# Side-chain changes in a minibinder against an Allisonella universal stress protein

A phenylalanine, flanked in its helix by an arginine and a methionine, marks the binding site on this nucleotide-binding universal stress protein (UspA family) from Allisonella. The site also takes in other helices and an exposed strand edge. Every structure and binding outcome described here came from computation rather than experiment.

Target sequence: MAIQRILVPVDGSVEASAAFEKAMEIARLADAEVIVAYVMDIRKKMSTFEKLTGEKEACTQDEVEEEARPVLAPFRKKAGAGSRIRCVAAAGAPSLTITALAHKLDVQLVVMGNRGSGGMKRFMTGSVSQYVLENAFCPVMIVKNPEAMKKKKEKEEWEEQFYPSRLAERNGKKNQ

Starting binder: SDIEVIFQEQSSEEILEMFKAEQKIFRELYEEAKEEGDEEAMEEIKEIMEEFDEFMEKFMLNVYNQ

The predicted pose of the binder on its target:
């Protein structure tokens, strides 16, 4: 199946940046367009929702664009001249909106980050990516943060170098 | 501009189903943290779930009061 359009949801995290870099690699090989998407989360608009009582938040195009621009602009710059990139902004529940965008924009692949280490945001990002994985009608690729994986490997190599007897003892006992 | 703004309508039913699916995901994450003995993760997940419950209650009240 030919990949013509790849959706990359971004939120300013290093995990989203890692997903973008992977999507750009795939897009170059497939001669595909990359659509970088930012979703303004309605949970951040909870007080505004309460003021409007029973009505969908009426976000203006300017409000959505203003919030999206600092998040999206770096990705257009990273892509460089001549790259086939689109920057898209939307407002809504991120999980639903990303899934809907994938369908509306007729993408063949969604590439997004997974939870990283540290902080409450890791679980929120994980729930969105898992929802999209379960509900999208196209393939979804989850990209782990390479710097977090590099640091984990370096820690494990350091521990093995300085505590080899502890590791060997544990492996021997578990095999019994 | 160089940013395309797309407005996507989401019905109350879609939002509710999404919240239910996300609550299930957080319950699974909580159980994983419990099995690993990660008390910090357990507390963080619990706080997120409480925020979801509060949001859901307000959302349902607004839907029924229309």
């Amino acid at each position: 199946m030919a990949i013509q359009r790849i959706l990359v949801p971004v939120d300013g995290s290093v995990e989203a940046s890692a997903a973008f870099e992977k999507a750009m690699e795939i897009a170059r090989l497939a001669d595909a367009e990359v659509i970088v998407a930012y979703v303004m989360d309605i949970r951040k608009k909870m007080s505004t929702f309460e003021k409007l009582t029973g009505e969908k938040e009426a976000c203006t195009q300017d409000e959505v664009e203003e919030e999206a621009r600092p998040v999206l602009a770096p990705f257009r710059k990273k892509a460089g001249a001549g790259s086939r990139i689109r920057c898209v902004a939307a407002a809504g529940a991120p999980s639903l909106t990303i899934t809907a965008l994938a369908h509306k924009l007729d993408v063949q692949l969604v590439v997004m980050g997974n939870r990283g280490s540290g902080g409450m945001k890791r679980f929120m990002t994980g729930s969105v990516s898992q929802y999209v994985l379960e509900n999208a009608f196209c393939p979804v690729m989850i990209v782990k943060n390479p710097e977090a994986m590099k640091k984990k490997k370096e820690k494990e190599e350091w521990e093995e170098q300085f505590y080899p007897s502890r590791l060997a003892e544990r492996n021997g006992k578990k095999n019994q | 501009s160089d940013i395309e703004v797309i407005f996507q309508e989401q019905s109350s039913e879609e939002i509710l189903e999404m919240f239910k699916a996300e609550q299930k995901i957080f319950r699974e994450l909580y159980e994983e943290a419990k099995e690993e003995g990660d008390e910090e993760a357990m507390e963080e997940i619990k706080e997120i779930m409480e925020e979801f419950d509060e949001f859901m209650e307000k959302f349902m009240l607004n839907v029924y009061n229309q």

The 66-residue binder paired a short strand with the target's Cys87 and Ala89, then crossed a loop into two helices. Each trial altered the reference, meaning the best design up to that point. Changes are given in binder numbering.

## Trial 1: V5S/F26Y

Binder Val5 rested against target Gln61 and Val64, and binder Phe26 against target Phe123, Met124 and Ser127. Binding with V5S/F26Y was predicted to worsen, and the pair was dropped. The complex could not be modelled with confidence, so contacts offered no explanation.

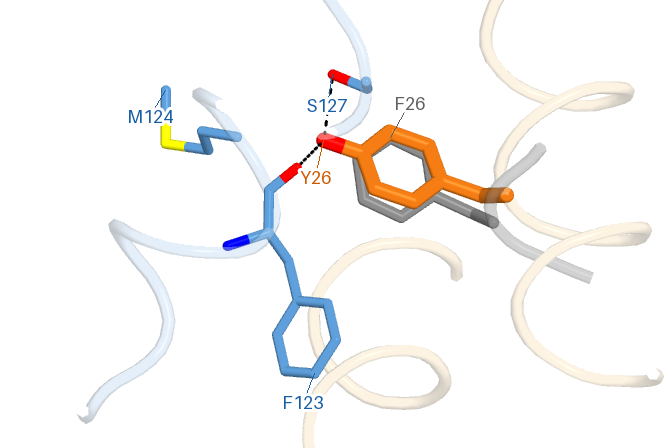
F26Y near target Phe123, Met124 and Ser127, with the old side chain gray, the new one orange and target residues blue. Dashes in these pictures mark polar contacts in a single prediction; the discussion ignores those that don't recur across predictions.

## Trial 2: N65S

Asn65, at the end of the binder's second helix, had no lasting contact with the target. The variant's predicted affinity was similar to that of the reference, which stood. Serine was equally unengaged, suggesting a position outside the interface.

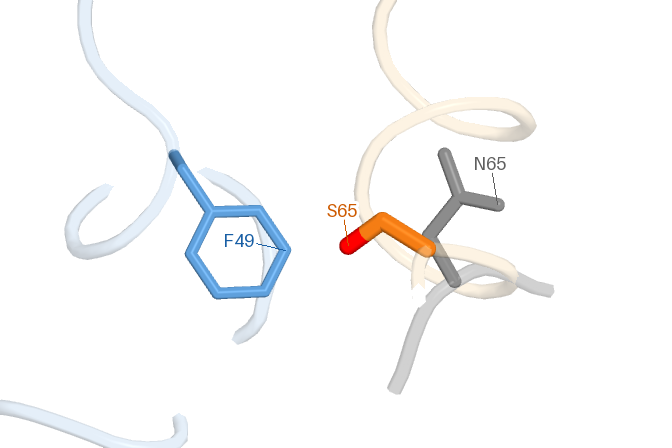
N65S with target Phe49.

## Trial 3: F52N/N62Y

In the binder's second helix, Phe52 lay against target Arg43 and Met124, while Asn62 only grazed target Phe49 and Thr53. F52N/N62Y likely made a tighter binder and became the reference. Asn52 lost steady contact, but Tyr62 met target Phe49 and Glu50 and hydrogen-bonded to Glu55. Binder Ile15 and Phe55 also reached target Leu52. Tyrosine's ring and hydroxyl plausibly suited this mixed surface, although neither change was tested alone.

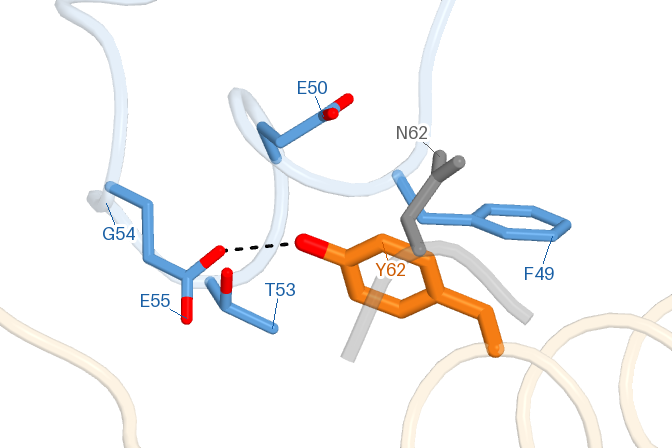
N62Y among target Phe49, Glu50, Thr53 and Glu55.

## Trial 4: Q8L/Y62W

Binder Gln8, in the loop, touched target Ala100, and Tyr62 held its newly made contacts. In the prediction, Q8L/Y62W performed like the reference and was not kept. Leu8 extended to target Leu101 and Lys104, while Trp62 added Thr53 but lost the Glu55 hydrogen bond. Gains and losses may have cancelled.

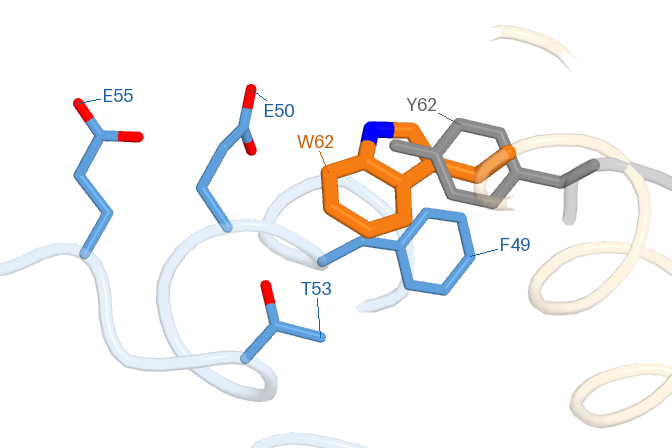
Y62W beside target Phe49, Glu50, Thr53 and Glu55.

## Trial 5: I3Y/K58I

Binder Ile3, just before the strand, leaned on target Arg69 and Leu72, and Lys58 of the second helix on target Phe49. Introduced into the reference, I3Y/K58I loosened predicted binding and was discarded. Tyr3 added target Cys87, but Ile58 left Phe49 and only brushed Met46. Binder Asp2 lost its salt bridge to target Arg69, so either end of the binder could have been responsible.

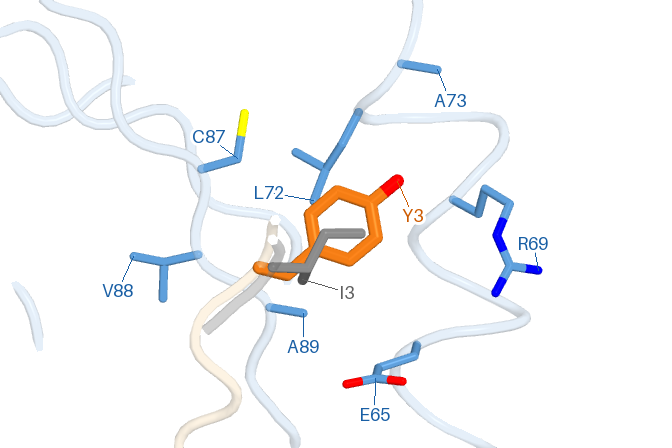
I3Y near target Arg69, Leu72 and Cys87.

## Trial 6: E14F/E44V

Glu14, in the binder's first helix, skimmed target Leu96. Glu44, in the second, lay against target Met120 and Phe123 and formed a salt bridge with Arg122. The computed call was worse, and the reference stayed. Phe14 found no closer contact, and Val44 kept the packing without the charge pair, a plausible cause of the decline.

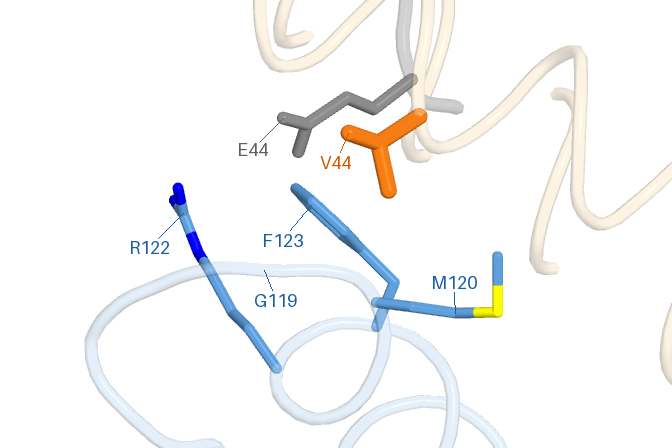
E44V with target Met120, Arg122 and Phe123.

## Trial 7: Q10F

Gln10, in the binder's loop, touched target Leu96 and hydrogen-bonded to Thr97. Binding with Q10F was predicted to improve, and it was carried forward. The ring gave up that bond but covered target Leu96 and Ala100. Burying this nonpolar helix face was apparently worth more than the polar link.

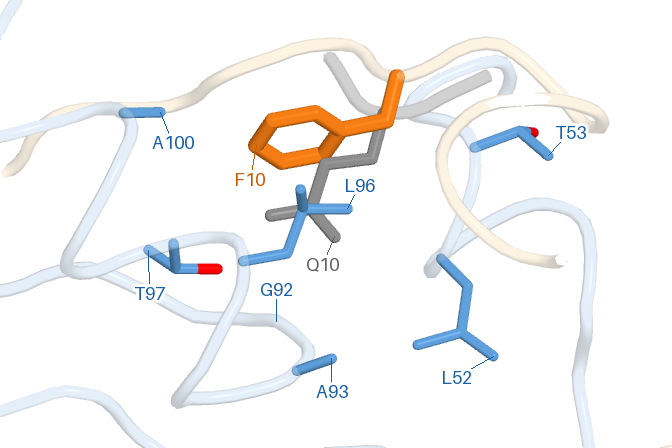
Q10F against target Leu96, Thr97 and Ala100.

## Trial 8: L29N

Leu29, in the binder's first helix, made only glancing contact with target Arg115 and Phe123. Predicted affinity for L29N was similar, leaving the reference unchanged. Asn29 settled against Phe123 while binder Ile48 lost target Met120, probably a minor rearrangement.

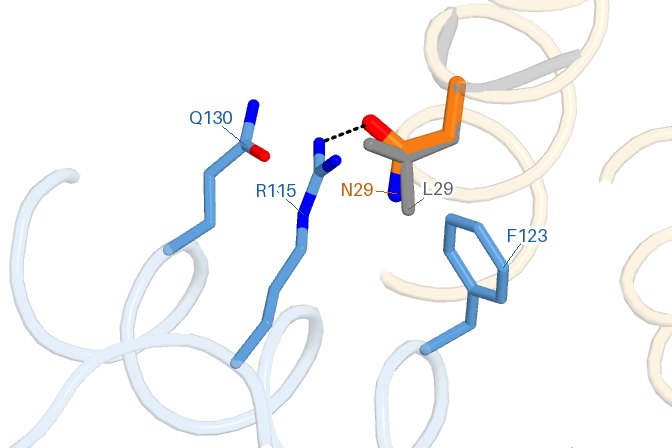
L29N near target Arg115 and Phe123.

## Trial 9: I3P/K58W

Binder Ile3 lay along target Glu65, Arg69 and Leu72, and Lys58 on target Phe49. I3P/K58W likely made a far looser binder and was set aside. Pro3 shifted toward the target strand at Cys87 to Ala89, and binder Ser1 and Asp2 lost hydrogen bonds to target Glu65 and Arg76. Trp58 left Phe49 for target Met46, Gly54 and the Glu50 backbone. Proline's rigidity may have displaced the binder's terminus, though the bulky tryptophan could share the blame.

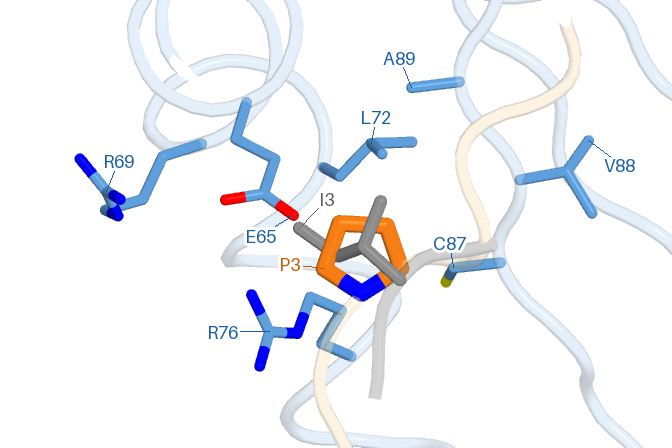
I3P among target Glu65, Arg69, Leu72 and Cys87 to Ala89.

## Trial 10: F7L/Q8S

In the binder's loop, Phe7 covered target Gln61 and Val64, and Gln8 touched target Ala100. The modelled variant fell far short of the reference and was rejected. Leu7 traded Val64 for target Thr60, while Ser8 left Ala100 and scarcely reached Leu52. Shrinking both neighbours probably left the loop poorly packed.

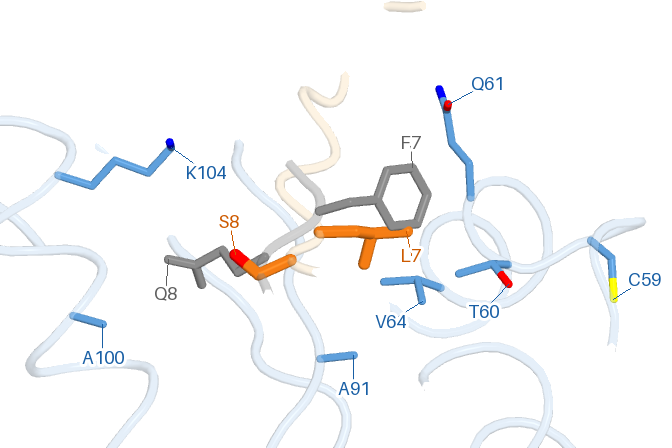
F7L/Q8S with target Thr60, Gln61, Val64 and Ala100.

## Trial 11: Q8F/E17N

Binder Gln8 still touched target Ala100, while Glu17 in the first helix had no stable partner on the target. Built into the reference, Q8F/E17N tightened predicted binding and was retained. Phe8 spread across target Thr97, Ala100, Leu101 and Lys104, whereas Asn17 remained uninvolved. This pointed to the ring, which reached Thr97 as leucine had not, although no variant isolated it.

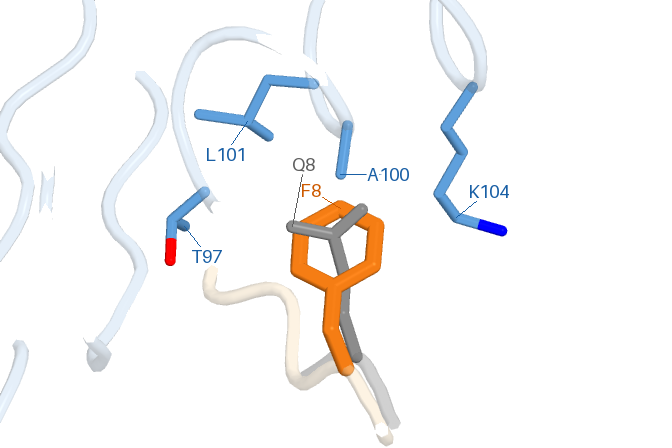
Q8F against target Thr97, Ala100, Leu101 and Lys104.

## Trial 12: E4T/A41G

Binder Glu4 formed a salt bridge with target Arg86 and backbone bonds with Cys87 and Ala89. Ala41, in the second helix, touched target Phe123. The computed verdict was no difference, so the reference remained. Thr4 lost the bridge but preserved strand pairing, which may have mattered more. Gly41 receded from Phe123, perhaps offset by a new bridge from binder Asp38 to target Arg122.

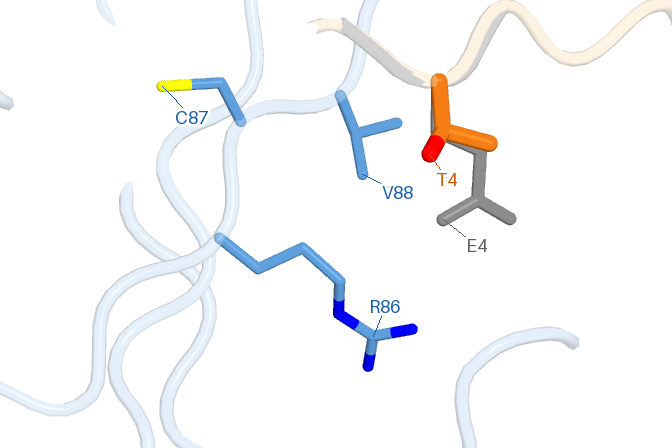
E4T alongside target Arg86, Cys87 and Val88.

## Trial 13: E22I

Glu22, in the binder's first helix, now formed a salt bridge with target Arg43 as well as a hydrogen bond to Ser95. Binding with E22I was predicted to worsen sharply, and the change was abandoned. Isoleucine touched target Tyr131 but could replace neither polar interaction, suggesting that this spot needed a charged or hydrogen-bonding partner.

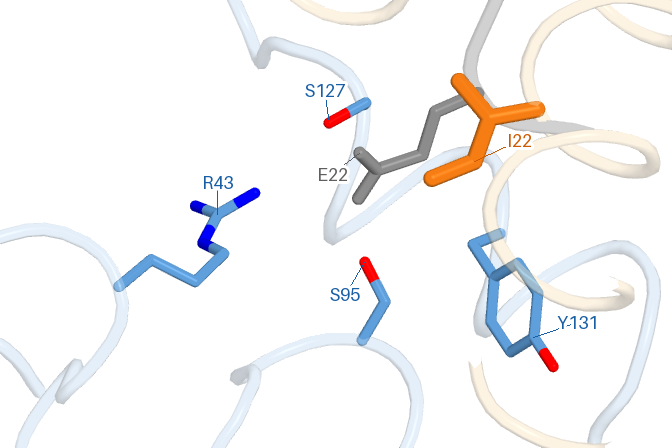
E22I among target Arg43, Ser95 and Tyr131.

## Trial 14: F10I

Binder Phe10 covered target Leu96 and Ala100, and in the current reference its backbone bonded to that of Thr53. The variant's predicted affinity was far lower, so phenylalanine stayed. Ile10 kept only Leu96. Hydrophobicity alone seemed insufficient, as the shorter, branched side chain lacked the ring's reach and may have distorted the loop.

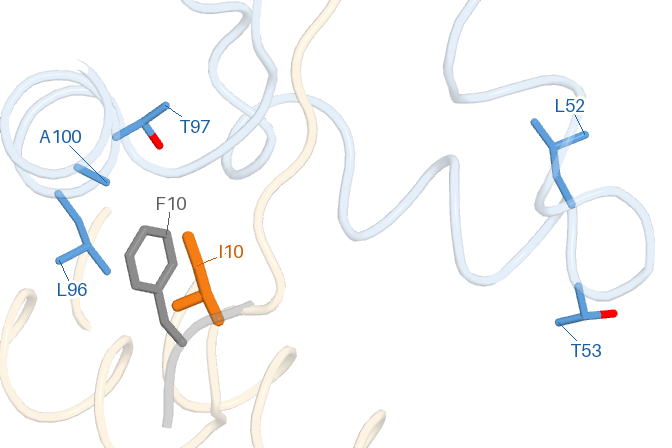
F10I near target Thr53, Leu96 and Ala100.

## Trial 15: E22D/K58L

Binder Glu22 engaged target Arg43 and Ser95, and Lys58 rested on target Phe49. E22D/K58L likely made a much looser binder and was not adopted. Asp22 kept the charge but lost both partners, bonding to target Ser127 instead, while Leu58 moved to target Thr48 and Leu52. Together with E22I, this suggested that glutamate's length mattered too, although K58L may have contributed.

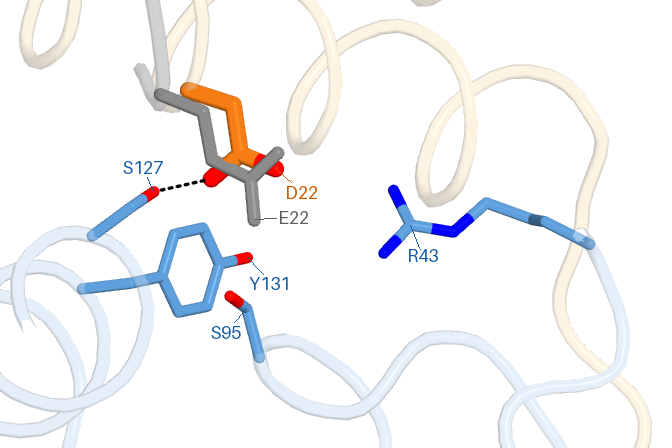
E22D with target Arg43, Ser95 and Ser127.

## Trial 16: F26K/E39K

Binder Phe26 sat against target Phe123, Met124 and Ser127, whereas Glu39 in the second helix had no consistent contact. The modelled variant underperformed the reference and was dropped. Lys26 retained only Ser127, and Lys39 stayed unengaged. Losing the ring from a nonpolar patch was the likelier cause, though the added positive charge near target arginines might also have hurt.

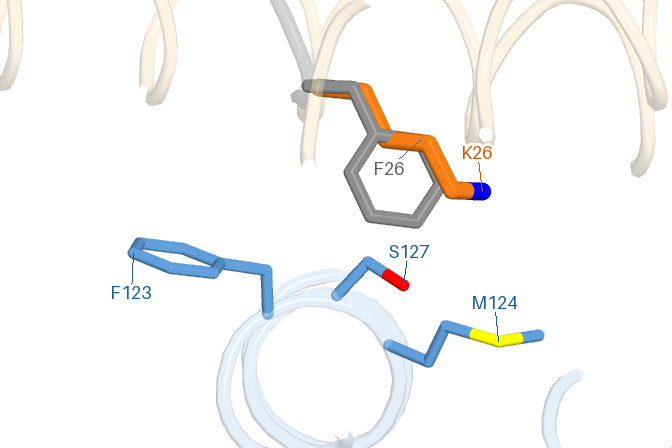
F26K beside target Phe123, Met124 and Ser127.

## Trial 17: F26L/I45V

Binder Phe26 and Ile45, from different helices, both pressed on target Phe123. Placed in the reference, F26L/I45V loosened predicted binding and was discarded. Val45 held that contact, but Leu26 exchanged Phe123, Met124 and Ser127 for target Met120, and binder Ile48 lost Met124. The smaller side chains probably filled this patch less well.

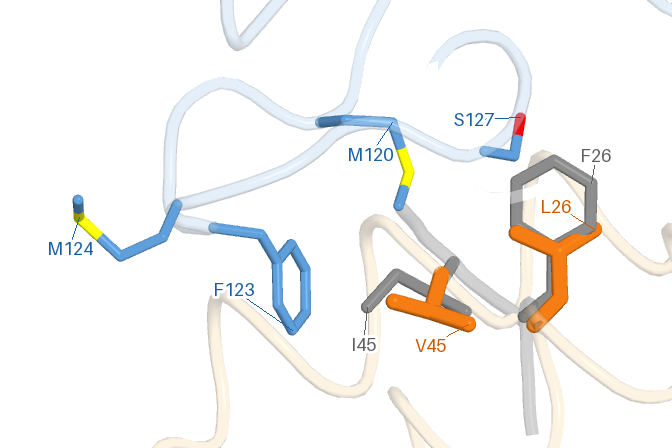
F26L/I45V around target Met120, Phe123, Met124 and Ser127.

## Trial 18: E9L/E47F

Binder Glu9, in the loop, touched target Gly54, and Glu47 of the second helix grazed target Met120. The computed call was no difference, and the reference stood. Leu9 added target Glu55 and Phe47 settled on Met120, but this seemingly peripheral packing brought no evident benefit.

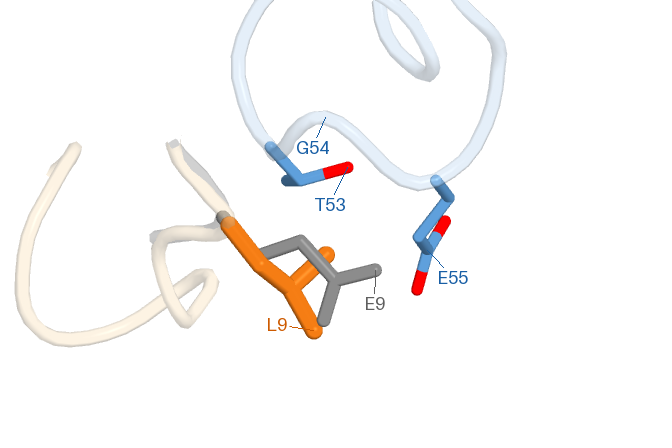
E9L near target Thr53, Gly54 and Glu55.

## The resulting design

The best design came from trial 11 and carried Q8F/Q10F/E17N/F52N/N62Y. It was predicted to bind far better than the starting binder, with a confidently modelled interface.

Final binder: SDIEVIFFEFSSEEILNMFKAEQKIFRELYEEAKEEGDEEAMEEIKEIMEENDEFMEKFMLYVYNQ

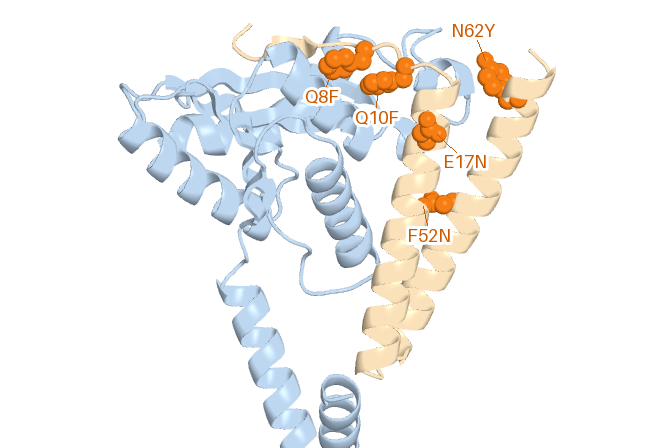
The final complex, with the target pale blue, the binder pale orange and side chains that differ from the start as orange spheres.

## What this target wants from a binder

The predictions favored a binder strand paired with target Cys87 and Ala89, followed by an aromatic loop. Phenylalanine at binder position 10, over target Leu96 and Ala100, had the clearest support. Paired changes also favored phenylalanine at 7 and 8, against target Val64 and Leu101 respectively.

In the binder's helices, the models favored glutamate at 22 for target Arg43 and Ser95. Less directly, they supported Phe26 against target Phe123 and Met124, Glu44 beside target Arg122, and an aromatic residue at 62 against target Phe49.

The predictions argued against isoleucine at binder positions 10 and 22, and against shrinking the side chains at 7, 8, 22 or 26. Variants replacing Ile3 or Lys58 also fared worse, though always with a second change. Binder positions 4, 9, 29, 41, 47 and 65 appeared tolerant of the substitutions tried.